User: Which surface of the target does this minibinder cover? The target is a GNAT family acetyltransferase from Lachnobacterium bovis.

Target sequence: MLSYDDALNLNYYKKTTFTGWMQNMRFKIAKETNENDEDVFHAWIWQGPYIFALAPKDSFLEHFEPFNEDGRRATVDWINTEFEKNPLFYDKKICR

Starting binder: GIARELMRLIRESRRARAAGDSRGYRVSHQAFEILEAAGLEEYAPELTDLIDAAILAPRRRYRRALARLRRALRRKYPGADIDLRLDD

Folding the sequences together gives this model.
């Protein structure tokens, strides 16, 4: 499970994105500015092993939260919830 | 240099993935720190995607994935030390 500390602080997202995997699930979190000039977290999840650029576009689940500490935590919660929902995200072999 | 640090990250991450370790979610942060130290933070999103590709590549495609990363590094920062070894 992804912890709140693993997702890192808001300053990280001002400079780059956070990508990673939990077993067969891939995820990406980025800061974006929406059409209302509001900063948000945009999160994607998809089934691996594809990198973001090569993943089928229709395979993404997406989520948005405000760009603040509550939104950061809500994004982590969403990723973990979606991971637990879908057994296709589990690897064949899990080691601590 | 940068090449040594990136190769260390890639090798460690591939070993962890092969052992079933799910700590892959920390790789992009470590890659960013290496790139920022080299002055390449502007290119970090694209370059971390290529680092991910090298980590995820099966054994038979690994050298090709490293070559893509090496070429991108050379193009983005021609003065960087980018001698990524092919024998991993």
């Amino acid at each position: 499970m992804l912890s709140y500390d693993d997702a890192l602080n808001l300053n990280y997202y001002k400079k780059t994105t956070f990508t990673g995997w939990m077993q067969n699930m891939r995820f990406k979190i980025a800061k974006e500015t929406n059409e209302n000039d509001e900063d948000v977290f945009h999160a994607w999840i998809w089934q691996g092993p594809y990198i973001f650029a090569l993943a089928p576009k229709d395979s993404f689940l997406e989520h948005f939260e405000p760009f603040n500490e509550d939104g950061r935590r809500a994004t982590v919660d969403w990723i973990n919830t979606e991971f637990e929902k879908n057994p296709l995200f589990y690897d064949k072999k899990i080691c601590r | 240099g940068i090449a040594r640090e990136l190769m260390r990250l890639i090798r460690e991450s591939r070993r962890a993935r092969a052992a079933g370790d799910s700590r892959g979610y920390r790789v992009s942060h470590q890659a960013f720190e290496i790139l920022e130290a080299a002055g390449l933070e502007e290119y970090a999103p694209e370059l971390t995607d290529l680092i991910d590709a090298a980590i995820l590549a099966p054994r038979r495609r690994y050298r090709r994935a490293l070559a893509r990363l090496r070429r991108a590094l050379r193009r983005k920062y021609p003065g960087a030390d980018i001698d990524l070894r092919l024998d991993d």

Advisor: It covers the target's strand residues Phe18, Thr19, Trp21 and Met22, along with helix and loop residues including Asp6, Leu8, Tyr12, Lys15 and Thr16. All structures and binding outcomes here are computed, not measured.

User: What does Tyr25Gly do to the binder?

Advisor: Tyr25, in helix 2, rests against target Leu2, Asp6, Met22 and Phe27 and hydrogen-bonds to Asp6. The candidate ranks worse than the start. No reliable binding pose emerges, probably because glycine leaves the ring's space empty.

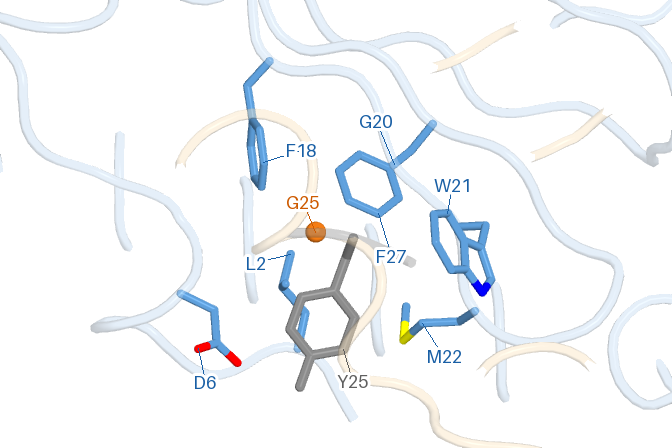
Tyr25Gly near target Leu2, Asp6, Met22 and Phe27, with the old side chain gray, the new residue orange and target residues blue. Here and below, any dashes link polar atoms that lie close in one sampled model; only those that persist from model to model count as bonds in the text.

User: What about Glu41Met?

Advisor: This loop glutamate just grazes target Lys15. The replacement is predicted to be deleterious, so the start remains the running best. The binder's placement becomes uncertain, perhaps through losing a charge attraction to that lysine.

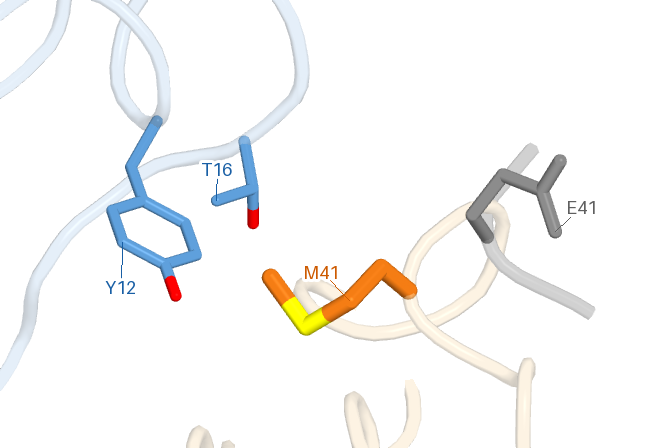
Glu41Met beside target Tyr12 and Thr16.

User: And Ser22Asn, Tyr25Gly, Pro45Gln and Leu56Phe together?

Advisor: Tyr25 has the contacts described. The others touch lightly: loop Ser22 at target Trp21, Gln23 and Cys95, and in helix 3, Pro45 at target Thr16 and Leu56 at target Arg26 and Ile51. The candidate ranks far better and becomes the running best.

The binder shifts. Its Asn22 meets target Met22, Gln45 hydrogen-bonds to target Thr16 and Thr17, and Phe56 lies against target Trp21 and Arg26, both good partners for an aromatic ring. The shift may make Tyr25 dispensable, though no single replacement can take the credit.

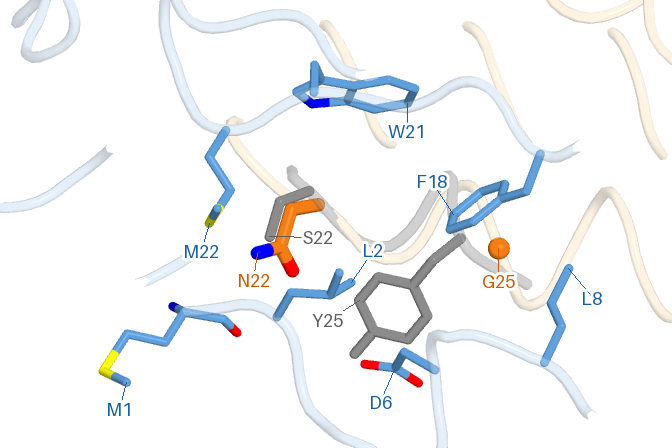
Tyr25Gly and Ser22Asn near target Asp6, Trp21 and Met22, with the old binder laid onto the new pose.

User: How does Ala57Val fare?

Advisor: Loop residue Ala57 sits against target Ile51. Valine is predicted to be strongly deleterious. There is no dependable pose, which suggests that a branched side chain crowds this spot.

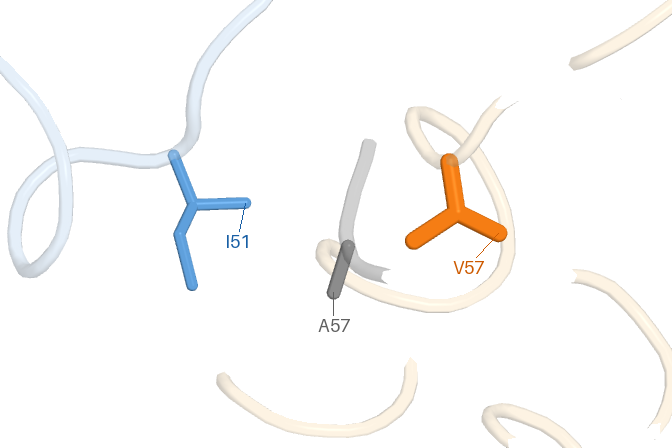
Ala57Val beside target Ile51.

User: What about Arg17Ala, Gly24Ser and Arg26Tyr?

Advisor: Arg17, in helix 1, lies on target Trp21 and hydrogen-bonds to the target's Gln23 backbone. In helix 2, Gly24 skims target Phe18 and Trp21, and binder Arg26 forms a salt bridge with target Asp6. This candidate ranks far worse. It has no convincing placement, plausibly because both arginines' interactions are removed.

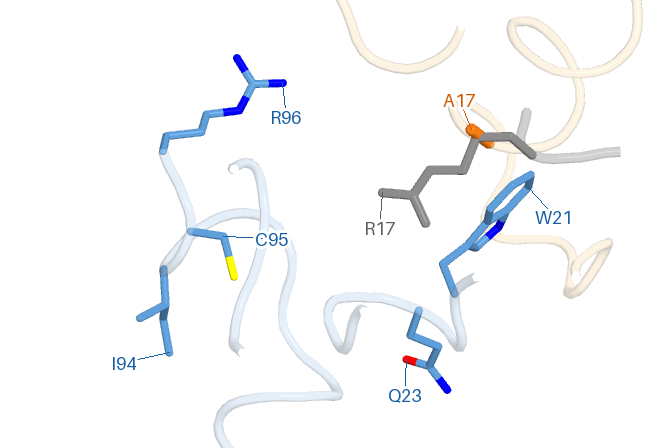
Arg17Ala near target Trp21 and Gln23.

User: Suppose the binder takes Asn22Met, Gly25Phe, His29Trp and Phe56Gln?

Advisor: Asn22 contacts target Met22, Gly25 brushes target Asp6, Leu8 and Phe18, His29 in helix 2 meets target Leu8, and Phe56 covers target Trp21 and Arg26. The set is predicted to be highly deleterious. With the pose uncertain, crowding along helix 2 and loss of the Phe56 ring are both possible causes.

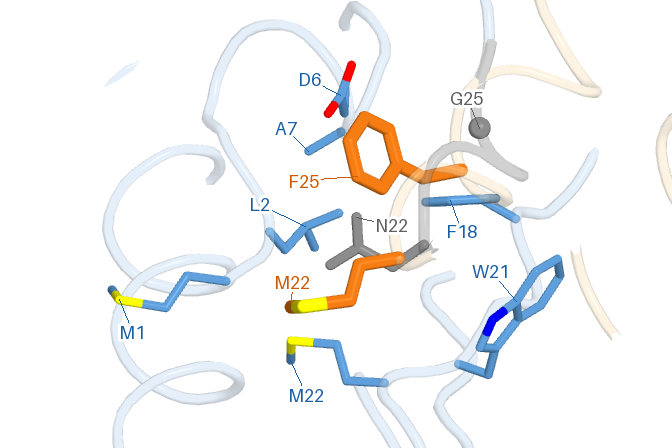
Gly25Phe and Asn22Met near target Leu2, Asp6 and Met22, with the variant laid onto the earlier pose.

User: What does Ser28Gln do?

Advisor: Ser28, in helix 2, scarcely reaches target Leu8, Tyr12 and Phe18. Glutamine ranks far better and is carried forward. It hydrogen-bonds to target Tyr12 and to both the side chain and backbone of target Thr19. The longer amide probably spans a gap that serine cannot in this pose.

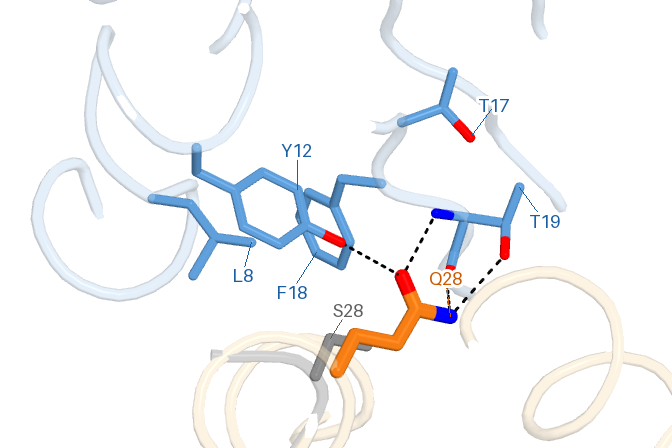
Ser28Gln among target Tyr12, Phe18 and Thr19.

User: And Glu5Asp?

Advisor: Glu5, in helix 1, has no persistent target contact. The replacement is predicted to be neutral and is not kept. Aspartate also stays clear of the target and preserves the charge, which likely explains the result.

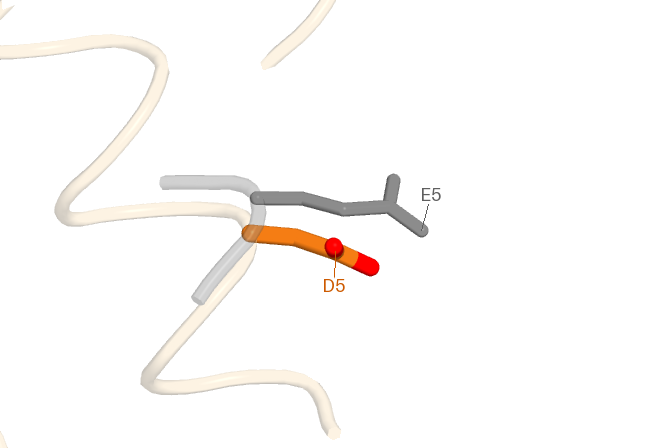
Glu5Asp, with no target residue close enough to draw.

User: What happens with Ala18Gly, Ala44Val, Asp52Gln and Ala57Gly?

Advisor: Ala18, in helix 1, is off the interface. In helix 3, Ala44 touches target Thr16 and bonds to it through its own backbone, while Asp52 hydrogen-bonds to target Thr19 and pairs with target Arg26. Ala57 meets target Ile51. The candidate ranks much worse and lacks a reliable pose. Losing the salt bridge, crowding Thr16 or adding flexible glycines could each contribute.

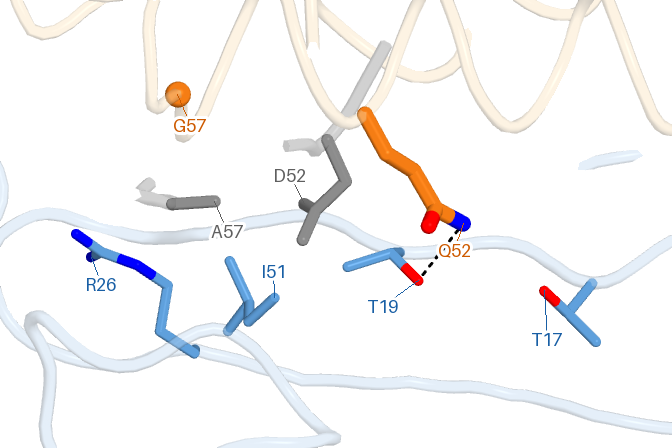
Asp52Gln and Ala57Gly near target Thr19, Arg26 and Ile51.

User: How about Leu66Gln?

Advisor: Leu66, in helix 4, makes no lasting contact with the target. Glutamine is predicted to be strongly deleterious. It makes none either, but amid other rearrangements, binder Arg17 and Gln28 lose their hydrogen bonds to the target backbone. A polar residue here may disturb the binder's own hydrophobic packing.

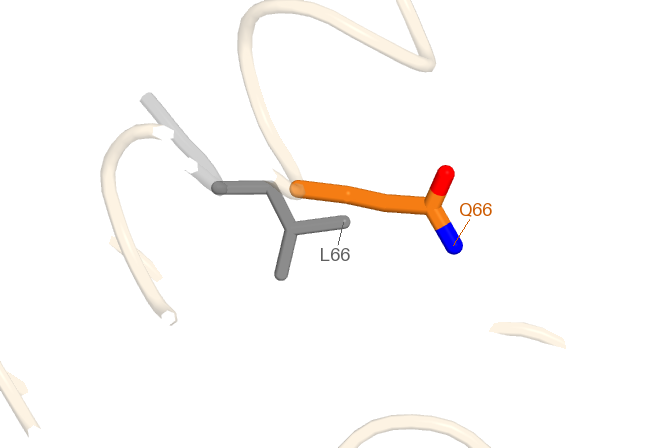
Leu66Gln, with the old binder laid onto the new pose and no target residue nearby.

User: What of Ala18Leu, Asp21Glu, Phe32Leu and Gln45Met?

Advisor: Ala18 has no target partner, the backbone of loop Asp21 bonds to target Trp21, Phe32 in helix 2 lies against target Tyr12 and Lys15, and Gln45 bonds to target Thr16 and Thr17. Together the replacements rank far worse.

Glu21 keeps the backbone bond, and Leu32 meets target Leu8, Tyr12 and Thr16. Met45 touches target Thr16 without hydrogen bonds, and Gln28 loses its bonds to target Thr19. The thinner polar network is a likely cause.

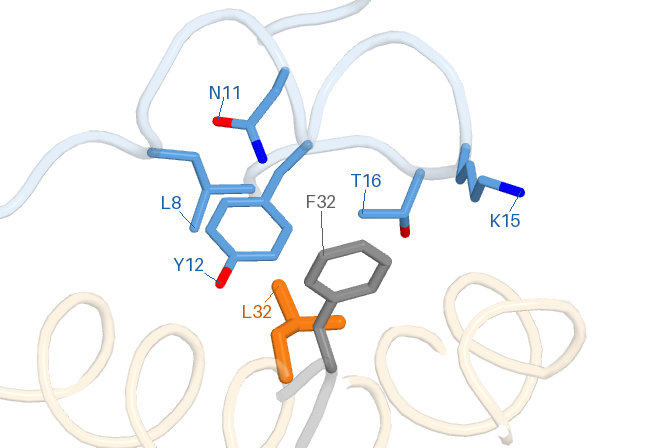
Phe32Leu among target Leu8, Tyr12, Lys15 and Thr16.

User: And Arg17Met, Arg23Tyr, Glu36Pro and Gln45Ala?

Advisor: Arg17 engages target Trp21 and Gln23, and Gln45 target Thr16 and Thr17. Loop Arg23 has no regular partner, and Glu36 in helix 2 grazes target Asn11. The combination is predicted to be severely deleterious. No clear pose results, possibly because hydrogen bonds vanish while proline strains the helix.

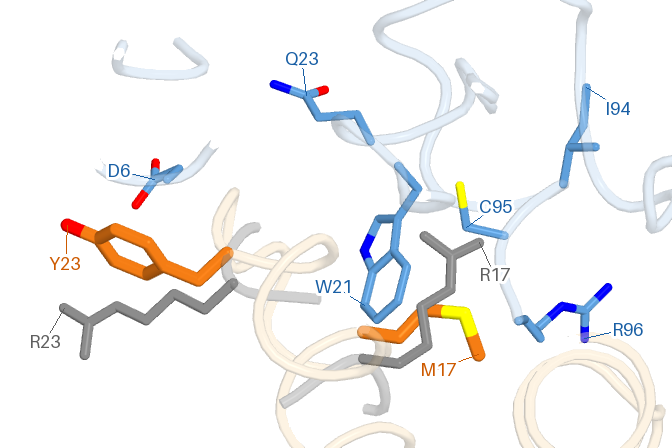
Arg17Met and Arg23Tyr near target Asp6, Trp21 and Gln23.

User: What do Ala16Met, Ala37Ser and Arg61Tyr do?

Advisor: Ala16 in helix 1 brushes target Trp21, Ala37 in helix 2 is off the interface, and Arg61 in helix 4 rests on target Ile51 and Leu54. The candidate ranks better, and all three join the running best.

Met16 and Ser37 add no contacts, while Tyr61 lies on target Ile51. Binder Asn22 gains contact with target Trp21, and binder Arg26 pairs with target Asp6. A ring may suit the hydrophobic patch at Ile51, but its effect is not isolated.

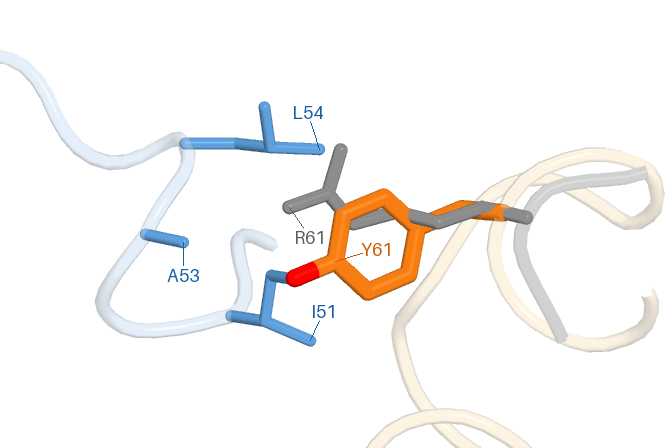
Arg61Tyr beside target Ile51, Ala53 and Leu54.

User: What about Glu33Arg?

Advisor: Glu33, in helix 2, does not consistently touch the target. The charge reversal ranks about the same and is left out. Binder Phe56 gains contact with target Pro49, but the arginine finds no partner, so charge here seems unimportant.

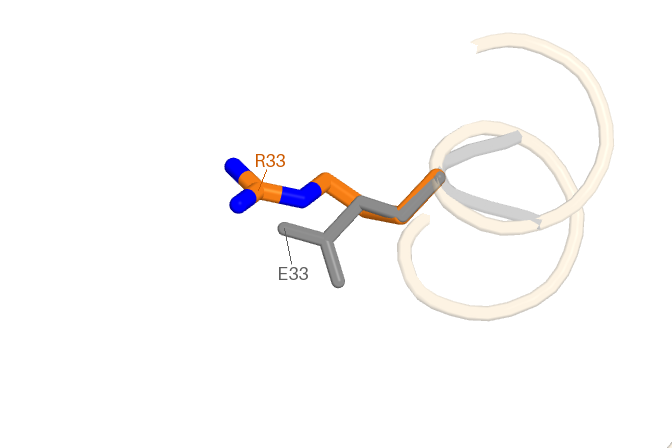
Glu33Arg, with no target residue in range.

User: And Gly24Ala?

Advisor: Gly24 lightly touches target Phe18 and Trp21. Alanine is predicted to be neutral, so glycine stays. The methyl settles against target Trp21, but hydrogen bonds from binder Asp21 to target Trp21 and from binder Asn22 to target Met1 disappear, perhaps cancelling the gain.

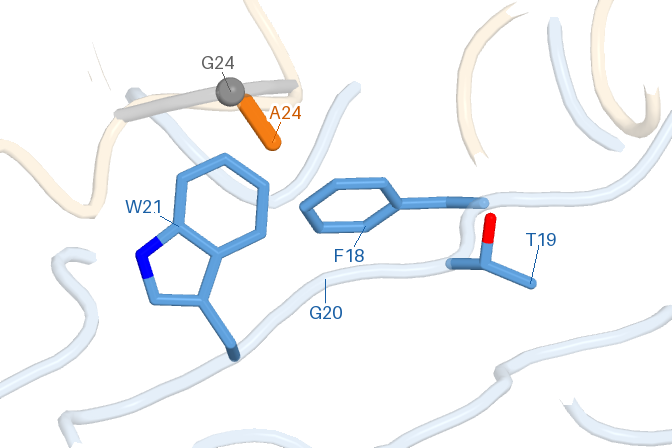
Gly24Ala near target Phe18 and Trp21.

User: How do Asp21Glu, Arg26Tyr, Gln28Asn and Phe56Ala fare?

Advisor: Binder Asp21, Arg26 and Gln28 bond to target Trp21, Asp6 and Thr19 respectively, and Phe56 covers target Trp21 and Arg26. This candidate ranks far worse.

Glu21 only grazes target Trp21, Tyr26 has no partner, Asn28 meets target Tyr12 and Phe18 instead of Thr19, and Ala56 merely skims target Pro49 and Ile51. These losses probably add up.

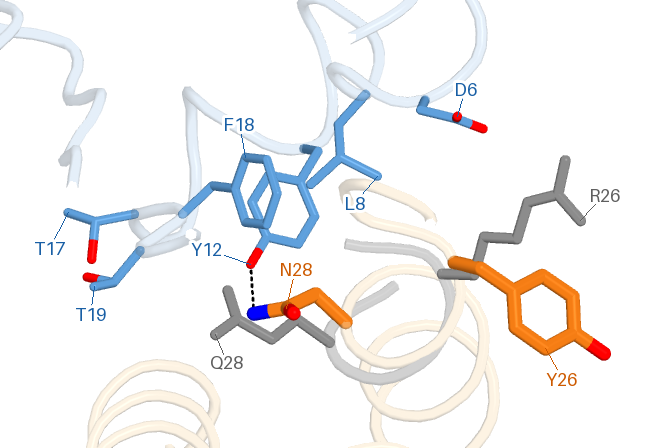
Gln28Asn and Arg26Tyr near target Asp6, Tyr12, Phe18 and Thr19.

User: What does Ala80Phe do?

Advisor: Ala80 is in a loop outside the interface. The replacement is predicted to be beneficial and is kept. Phe80 also has no stable target contact, and binder Asn22 loses its bond to target Met1, so the contacts do not explain the gain.

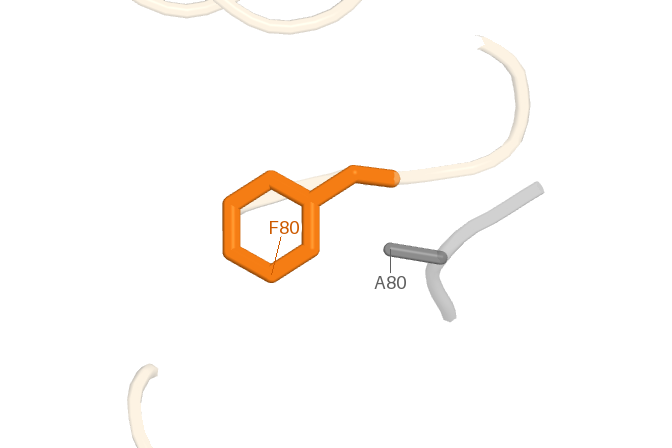
Ala80Phe, with no target residue near enough to show.

User: And Ala57Pro?

Advisor: Ala57 still rests on target Ile51. Proline ranks worse. It contacts target Pro49 and Tyr50 and makes a backbone hydrogen bond with Ile51, but binder Ala44 loses its bond to target Thr16. As with valine, extra bulk may prevent the binder from seating as before.

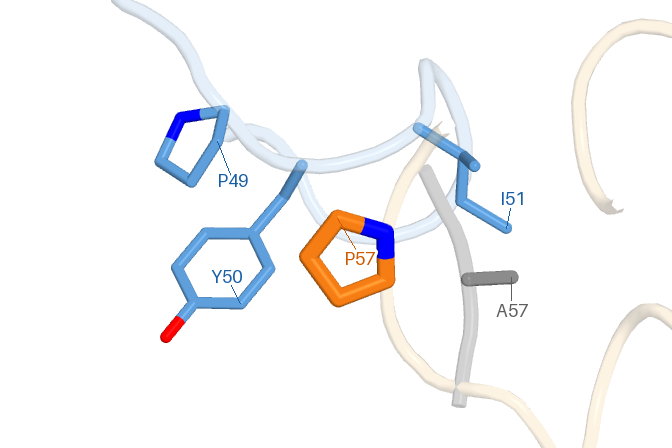
Ala57Pro beside target Pro49, Tyr50 and Ile51.

User: Which design is best overall?

Advisor: The one carrying Ala16Met, Ser22Asn, Tyr25Gly, Ser28Gln, Ala37Ser, Pro45Gln, Leu56Phe, Arg61Tyr and Ala80Phe. It ranks far better than the start, with a confidently predicted interface.

Its sequence: GIARELMRLIRESRRMRAAGDNRGGRVQHQAFEILESAGLEEYAQELTDLIDAAIFAPRRYYRRALARLRRALRRKYPGFDIDLRLDD

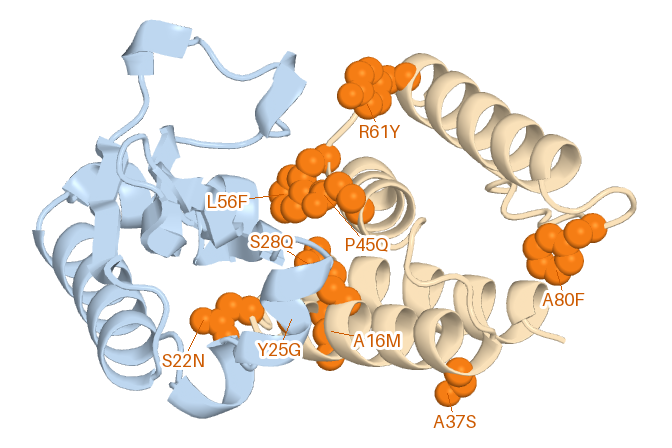
The whole final complex, with the target pale blue, the binder pale orange and side chains that differ from the start as orange spheres.

User: So what does this target want from a binder?

Advisor: The predictions favor hydrogen-bonding side chains along target Thr16, Thr17 and Thr19: binder Gln28, the best-supported single choice at the interface, with Gln45, Thr48 and Asp52. They favor surrounding target Trp21 with long or hydrophobic side chains, here Arg17, Ile55 and Phe56. Opposite charges pair binder Arg26 with target Asp6, and binder Asp52 with target Arg26. Aromatic rings cover other patches, with Phe32 on target Tyr12 and Lys15, and Tyr61 on target Ile51 and Leu54. Much of this rests on modelled contacts and grouped replacements.

The predictions also favor keeping a small alanine at binder position 57, glutamate at 41 and leucine at 66, even though that leucine lies outside the interface. They disfavor combinations that trade the binder's hydrogen bonds and salt bridges for hydrophobic bulk.